# Fitting a nanobody to the toxin RelE

A phenylalanine sits on a strand of RelE, the addiction module toxin from Enterobacterales, with hydrophobic helix residues beside it and acidic side chains around the rim. What does such a surface ask of a nanobody?

The target sequence: MGVYLTPEFDAERRRLGITDKILCKTARKVFSGLKGSQLGKFTYKRRMALPKVSERDGARSIIFFNDGEHLYFFYLYAKSSLTKKKGKEIEDAEIDIFCSIASDFIEMDESRIKALLEEKELFEVNCDE

The starting nanobody: EVQLVESGGGLVQPGGSLRLSCAASGFPFSKYAMSWVRQAPGKGLEWIGRIGARGLAYYNPSLKSLVTISRDNSKNTLYLQMNSLRAEDTATYYCAKRVDDQFPPFLEPGDFYWGQGTTVTVSS

Here is the predicted structure of the unmutated complex.
């Protein structure tokens, strides 16, 4: 089981100071069954700690995962960056789009993953301990 | 200054195909994800899809089988291929670049720079 990031996730996590160590901690929780809030098929919202703040008050990640398969960190946002005008953090139409994309990611075989890594459309996190 | 100029619109018969182009300037195009959005007459905006800087595309599931987004970074050009066009695909088509490249393209219309659009009319 690998741990992967989209380029947009990688850029935002670096801006927010989210280290590989934090991503690996989150991945271990997900692999153990602590996947966060399920938004739809293969699609979860998971809390993540920012440096010096708790997971409750930090960032949220949209992850794609099927049990026993790879984990993909797709979209990252800090809760404080959301506008006050919306009662919902993520709109229903956005959830439908995330779930469609999640199916595409989960269906990728290893040769497709390797191609995306070579093109820098996907990045891998090494979580070996 | 970010500039986005769409072209390739026009009249097309049902079942036909059309390729739209978007010429981008004023920013390092090859470093940014790009999006296509459309607006049918009297309707709200509909997100078509997004393509990453290196070519990984995501699509609105309602349109996924009908459209293909591509880009040529050497020409600073974004493309939308549309096939099997129907009357309901009549709309103004916009290419879009997020103001803040850190969020999905479907959060808010004000999060994007927009072109002037190119109009596609599907009619017999």
């Amino acid at each position: 089981m690998g741990v992967y990031l989209t380029p947009e996730f990688d850029a935002e996590r670096r801006r927010l100071g989210i280290t590989d160590k934090i991503l690996c901690k989150t991945a271990r929780k997900v692999f153990s069954g602590l996947k966060g809030s399920q938004l739809g098929k293969f699609t979860y919202k998971r809390r993540m700690a920012l440096p010096k703040v708790s997971e409750r008050d930090g960032a949220r990640s949209i992850i794609f995962f099927n049990d026993g398969e790879h984990l993909y960190f797709f979209y990252l946002y800090a809760k404080s960056s959301l506008t006050k005008k919306k009662g919902k953090e993520i709109e229903d139409a956005e959830i439908d789009i995330f779930c469609s994309i999640a199916s595409d990611f989960i269906e990728m075989d290893e040769s497709r993953i390797k191609a995306l890594l070579e093109e820098k459309e996907l990045f891998e996190v090494n979580c070996d301990e | 200054e970010v500039q986005l100029v769409e072209s390739g619109g026009g009249l097309v018969q049902p079942g036909g195909s059309l390729r739209l182009s978007c010429a981008a300037s004023g920013f390092p195009f090859s470093k940014y994800a790009m999006s296509w959005v459309r607006q049918a007459p009297g309707k709200g905006l509909e997100w078509i899809g997004r393509i990453g800087a290196r070519g990984l595309a995501y699509y609105n599931p309602s349109l996924k089988s009908l459209v293909t987004i591509s880009r040529d970074n050497s020409k600073n050009t974004l493309y939308l291929q549309m096939n099997s066009l129907r009357a309901e695909d009549t709309a103004t088509y916009y290419c879009a670049k997020r103001v803040d490249d850190q969020f999905p393209p479907f959060l808010e219309p004000g999060d994007f720079y927009w072109g002037q659009g190119t109009t596609v009319t599907v009619s017999s």

Every structure here is modelled, and each effect on binding is a computed judgement of the interface, not a measurement. Numbering runs sequentially along each chain and follows no antibody scheme.

That phenylalanine is the target's F74, and the binder meets it with Y58 in CDR2. From the same loop, R50 forms a salt bridge with target E8, while the backbone of residues 54 to 56 hydrogen-bonds to target E121. CDR3 reaches RelE's E12, Y75, E94 and I97, and the framework leans on the target helix bearing I97, S100 and D104. Each variant is made from the best design so far, which we call the parent.

## CDR2 and CDR3 around the target's F74

Binder Y58 rests against RelE's F74, I101 and F105. How does a variant with Y to V at position 58 bind? It is predicted to bind far more weakly than the parent, and no reliable pose emerges. Valine is hydrophobic but probably too short to cover this patch as a ring does. Tyrosine stays.

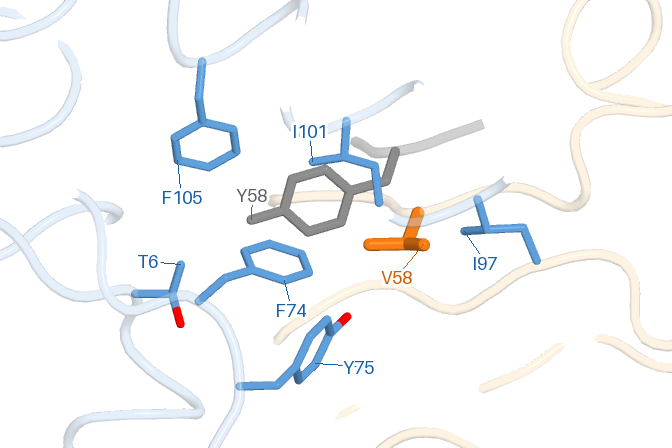
Y to V at position 58 near target F74, I101 and F105, with the old side chain gray, the new one orange and target residues blue. Throughout, dashed lines are the polar contacts of just the one model drawn; a bond that most other predictions lack is treated as absent in the text.

In CDR3, D101 only grazes target E8. Is D to G at position 101 a gain or a loss? Seemingly a gain in predicted binding, and this variant becomes the parent. Glycine makes no lasting contact, so the benefit may come from removing a negative charge near a glutamate, or from freeing the loop.

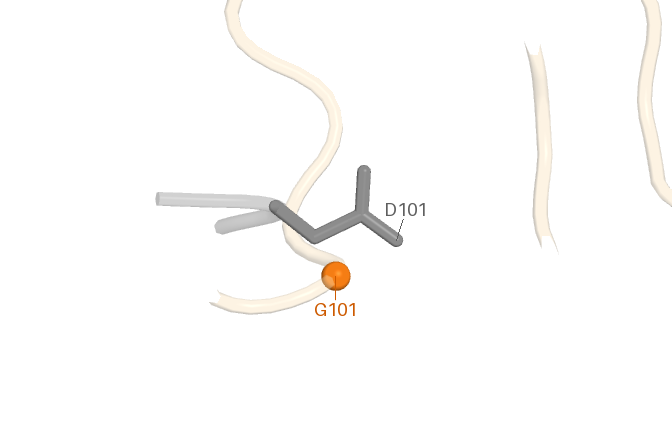
D to G at position 101, with no target residue near enough to draw.

Return to the tyrosine lying on target F74, I101 and F105. Can the longer side chain of Y to R at position 58 be regarded as beneficial? No, it is predicted to be highly detrimental, with no dependable pose, and is dropped. Arginine has reach, but presumably pays for bringing a charge into a hydrophobic patch.

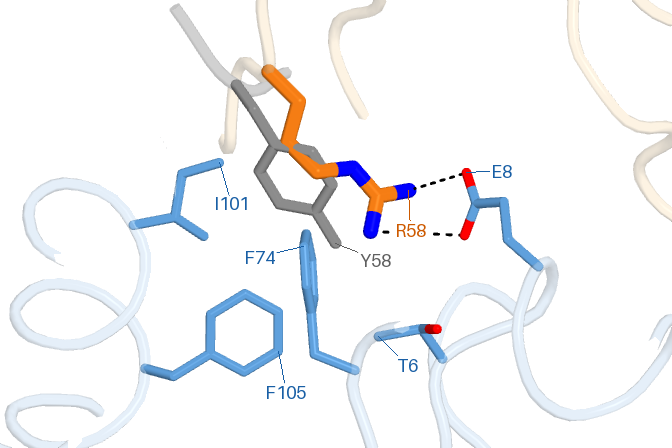
Y to R at position 58, near target F74, I101 and F105.

Binder G52 in CDR2 brushes target E121, and F103 in CDR3 lies against target E8 and F74. Do G to L at position 52 and F to V at position 103 together reduce affinity? Yes, predicted affinity falls sharply, and the parent stands. The variant cannot be placed with confidence. Crowding at 52 or the missing ring at 103 could be responsible, but this pair cannot tell us which.

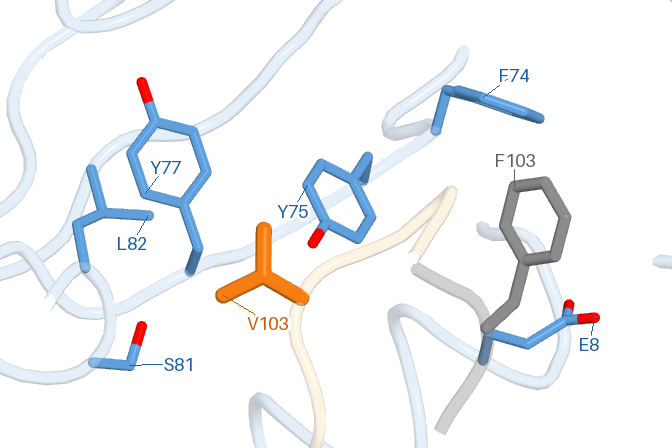
F to V at position 103 near target E8, F74 and Y75, with the variant laid onto the parent's pose.

## CDR3 and the acidic rim

Binder F106 sits against the target helix at E94, I97 and F98, while binder E108 touches target K84. Are F to S at position 106 and E to D at position 108 favourable? No, the prediction is unfavourable, and the pair is set aside. S106 merely skims target E94, and D108 target T83. Binder R54 gains contact with target K120, and binder L107 a backbone hydrogen bond to target E94, but these apparently do not repay the lost packing.

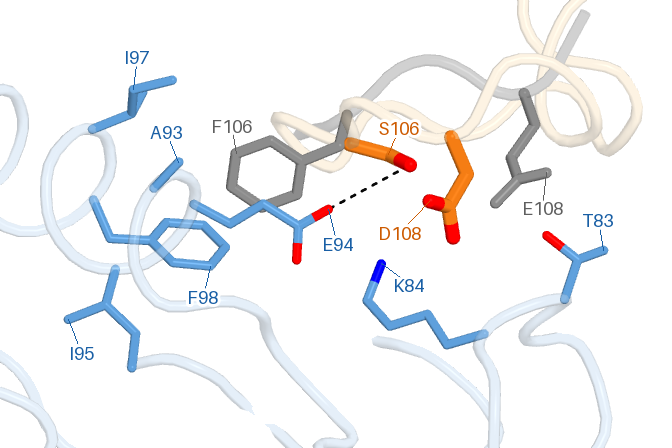
F to S at position 106 and E to D at position 108, near target T83, K84, E94, I97 and F98.

Binder Q102 leans on target E12. How does Y in place of Q at position 102 compare? It is expected to bind much as the parent does, so glutamine stays. The tyrosine finds no steady partner, while binder F103 picks up target Y75, perhaps offsetting the loss.

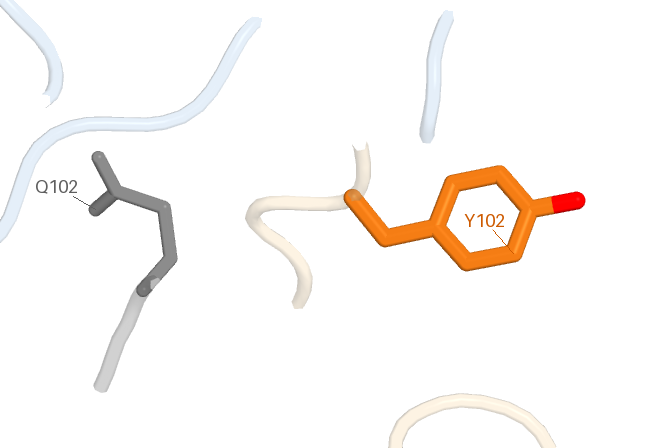
Q to Y at position 102, with the parent laid onto the new pose and no target residue close enough to draw.

Binder P104 scarcely reaches target Y75, and F106 still covers target E94, I97 and F98. Do P to S at position 104 and F to R at position 106 make a gain or a loss? A predicted gain, and both are carried forward. S104 settles against target Y75. R106 lies along target E94, forms a salt bridge with it and hydrogen-bonds to the backbone of target E89. Binder F103 also gains the target's F98 and I101. Arginine plausibly suits this acidic edge while keeping the reach that serine lacks at 106, though neither mutation can be credited alone.

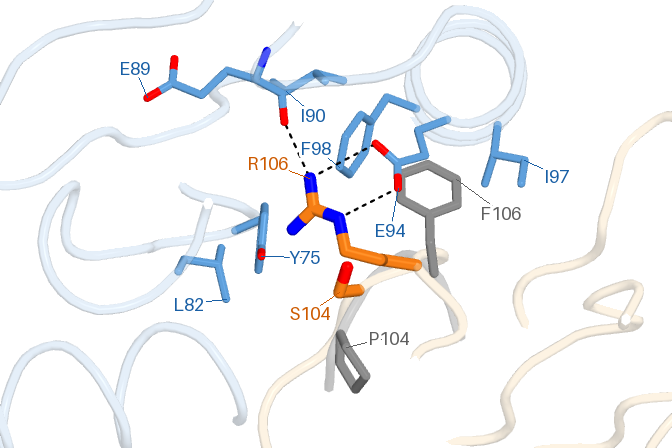
P to S at position 104 and F to R at position 106, near target Y75, E89 and E94.

## CDR2 beside the target's E121

Binder G52 makes only glancing contact with target E121. Is G to L at position 52 beneficial by itself? No, it is computed to be strongly detrimental, and glycine remains. Leucine does press against E121. Elsewhere, binder Q102 gains contact with target Y75 and S104 a hydrogen bond to it, while binder F103 loses target E8. Added contacts need not mean a better fit: the bulk may disturb a loop that grips through its backbone.

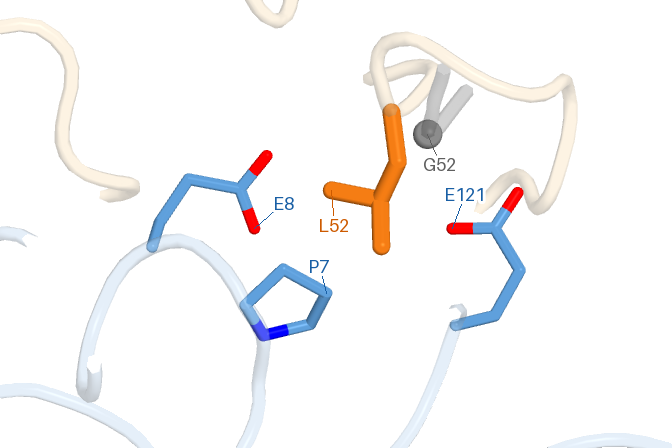
G to L at position 52, near target P7, E8 and E121.

## The edges of the interface

Binder Q102 still touches the acidic E12 of RelE. Does Q to R at position 102 reduce affinity? Yes, modelled affinity decreases, so we keep the parent. Arginine lies against E12 and makes a salt bridge with it, but also comes near target R15. Repulsion from that neighbour may outweigh the new pairing.

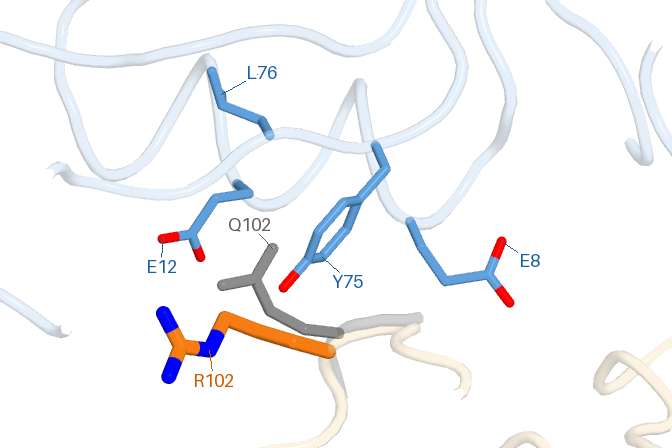
Q to R at position 102, near target E8, E12 and Y75.

Binder E108 now just brushes target K85. Is E to D at position 108 favourable on its own? It is predicted to be neutral, and is not adopted. The shorter acid has no steady contact, and binder R106 loses some packing against target E94. This hints that the earlier loss with S106 and D108 owes more to the serine.

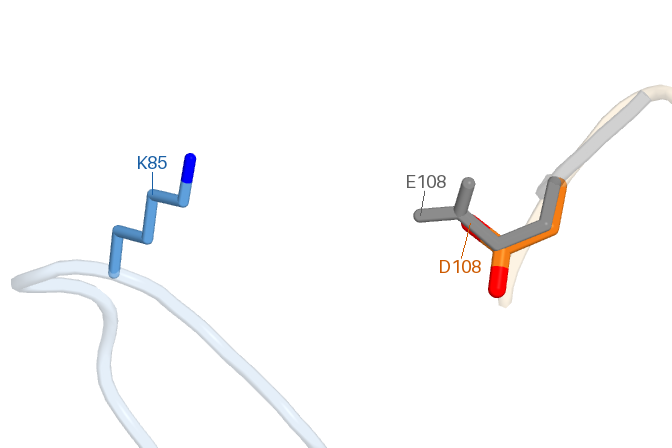
E to D at position 108, near target K85.

Binder A57 in CDR2 has no steady partner, while G101 and E108 lightly touch target E8 and K85 respectively. How does a variant bind with A to T at position 57, G to H at position 101 and E to D at position 108? It is predicted to bind more tightly, and becomes the parent. H101 grazes target E8 and A11, and T57 and D108 hold no lasting contact. Binder S104 gains a hydrogen bond to target Y75, while F103 gives up target F98 and I101. These contacts do not clearly explain the gain or single out one mutation.

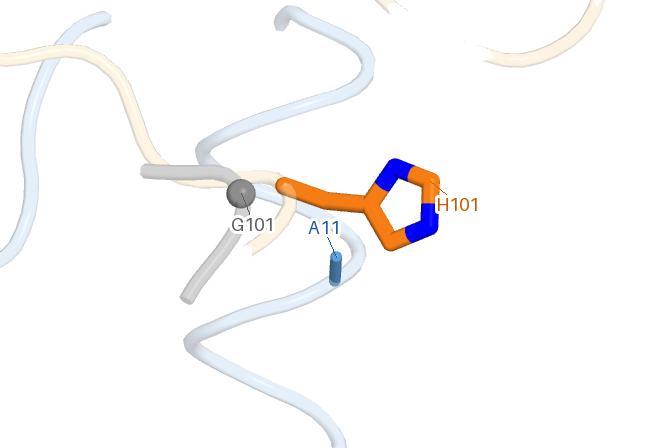
G to H at position 101, near target A11.

In CDR3, Q102 rests on target E12 and G110 has no regular contact. Are Q to R at position 102 and G to D at position 110 a gain or a loss? Seemingly neither: predicted binding is a wash, and the parent is unchanged. This time arginine only skims the target's E8, E12, Y77 and S81, and D110 finds no partner. Both may be too loosely engaged to matter.

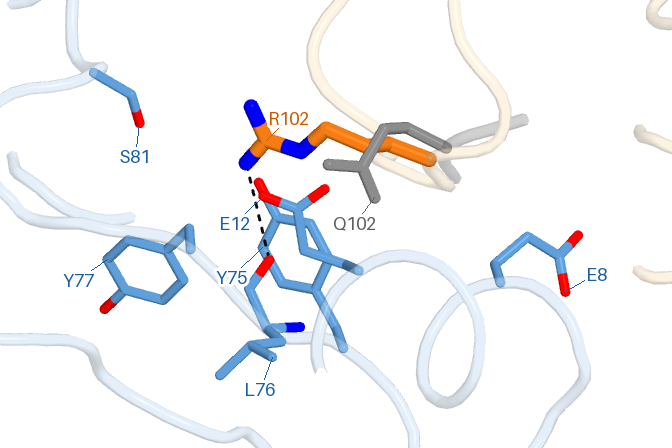
Q to R at position 102, near target E8, E12, Y77 and S81.

## The target's strand and the CDR2 turn

Binder Q102 meets target E12, and its neighbour F103 meets target E8 and F74. Can Q to D at position 102 with F to N at position 103 be called beneficial? No, the pair is detrimental in the prediction and is left behind. D102 lies against target Y75. N103 touches target E8, F74 and Y75, and hydrogen-bonds to target T6 and the F74 backbone. Binder R106, meanwhile, comes near the like-charged target K86. Polar groups must shed water to make such bonds, so these may be a poor trade for an aromatic ring.

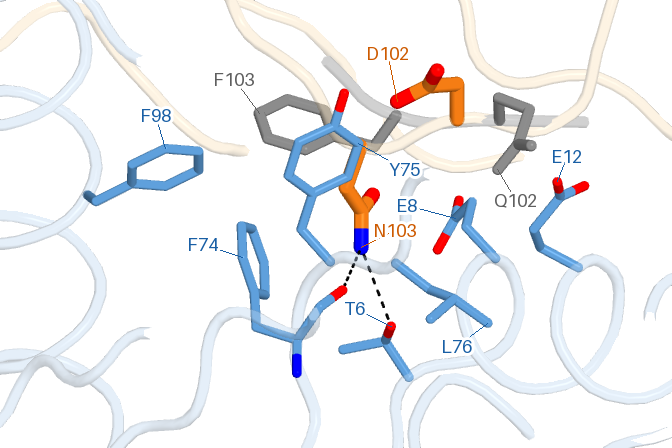
Q to D at position 102 and F to N at position 103, near target T6, E8, F74 and Y75.

Binder L56 holds target E121 by packing and a backbone hydrogen bond, Y58 covers target F74, I101 and F105, and F103 adjoins target E8 and F74. Is it favourable to combine L to R at position 56, Y to V at position 58 and F to N at position 103? No, predicted binding is far worse, with no trustworthy pose, and the parent stays. Removing both rings probably strips the hydrophobic centre of its cover, and the arginine's part cannot be separated.

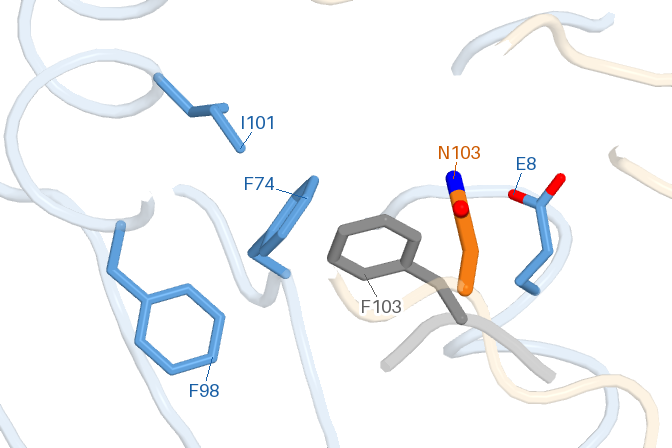
F to N at position 103, near target E8, F74, F98 and I101.

In the present parent, G52 still only brushes target E121. How does G to L at position 52 bind in this setting? More weakly than the parent, by prediction, so glycine is kept. Leucine again lies against E121, while binder R106 loses packing on target E94. The extra bulk may shift how the whole nanobody sits.

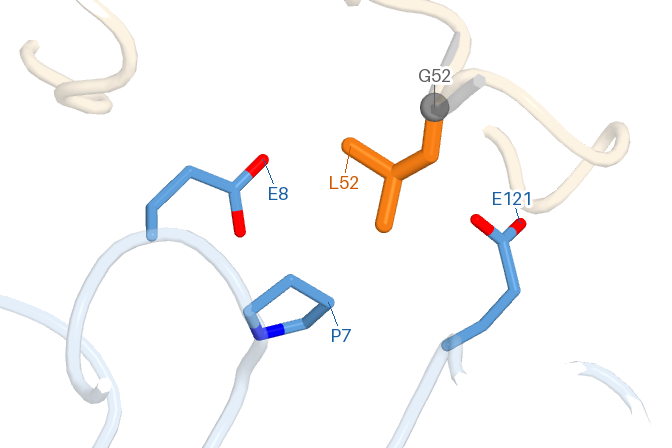
G to L at position 52, beside target P7, E8 and E121.

Binder G52 grazes target E121, L56 rests on it and bonds to it through the backbone, and S104 touches and hydrogen-bonds to target Y75. Do G to K at position 52, L to K at position 56 and S to D at position 104 reduce affinity? Yes, computed affinity drops steeply, no convincing pose is found, and none is kept. Lysines might seem to suit a glutamate, but crowding at 52, lost leucine packing or another acid facing an acidic site could each contribute.

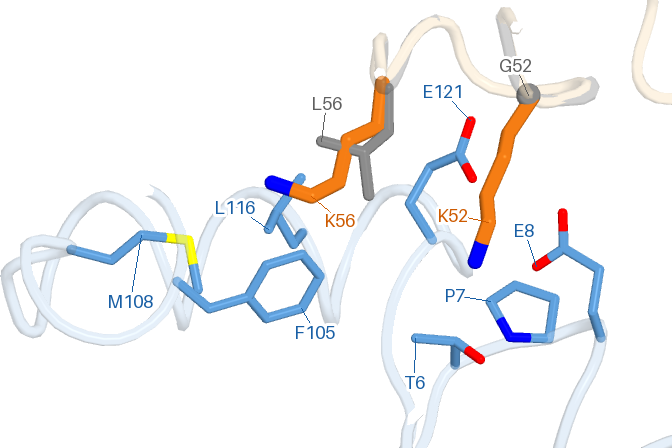
G to K at position 52 and L to K at position 56 near target E8, L116 and E121, with the variant laid onto the parent's pose.

## The whole interface

The best design overall carries A to T at position 57, D to H at position 101 by way of glycine, P to S at position 104, F to R at position 106 and E to D at position 108. It is predicted to bind far better than the starting nanobody, with moderate confidence in the modelled interface.

Its sequence: EVQLVESGGGLVQPGGSLRLSCAASGFPFSKYAMSWVRQAPGKGLEWIGRIGARGLTYYNPSLKSLVTISRDNSKNTLYLQMNSLRAEDTATYYCAKRVDHQFSPRLDPGDFYWGQGTTVTVSS

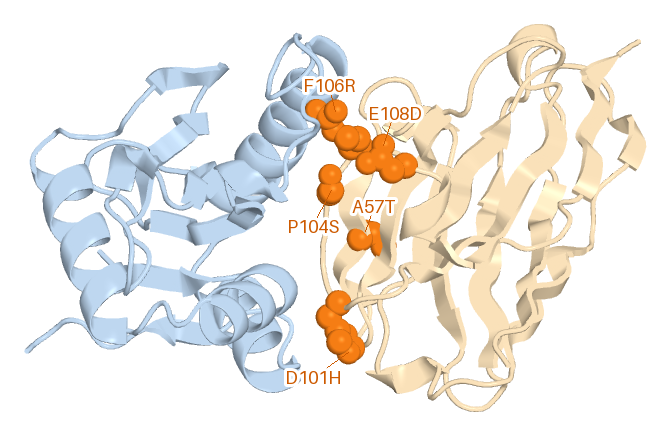
The final complex, with the target pale blue, the binder pale orange and side chains that differ from the start as orange spheres.

So what does RelE want from a binder? At the centre, the predictions favour aromatic rings: binder Y58 over target F74, I101 and F105, and probably binder F103 beside it, although that residue is only ever replaced alongside others. In CDR2 they favour glycine at 52, near the stretch of backbone that holds target E121.

In CDR3 they favour a small hydrogen-bonding residue at 104, facing target Y75, together with a long positive one at 106, facing target E89 and E94. Position 101 fares better without its acid, and nothing tried at 102 improves on glutamine. The salt bridges from binder R50 and K64 to target E8 and D104 persist, as does the packing of binder W47 and P61 on target I97, but no mutation tests them.

The predictions argue against shrinking or charging the central rings, adding bulk at binder position 52, and placing a charge for one partner without considering that partner's neighbours.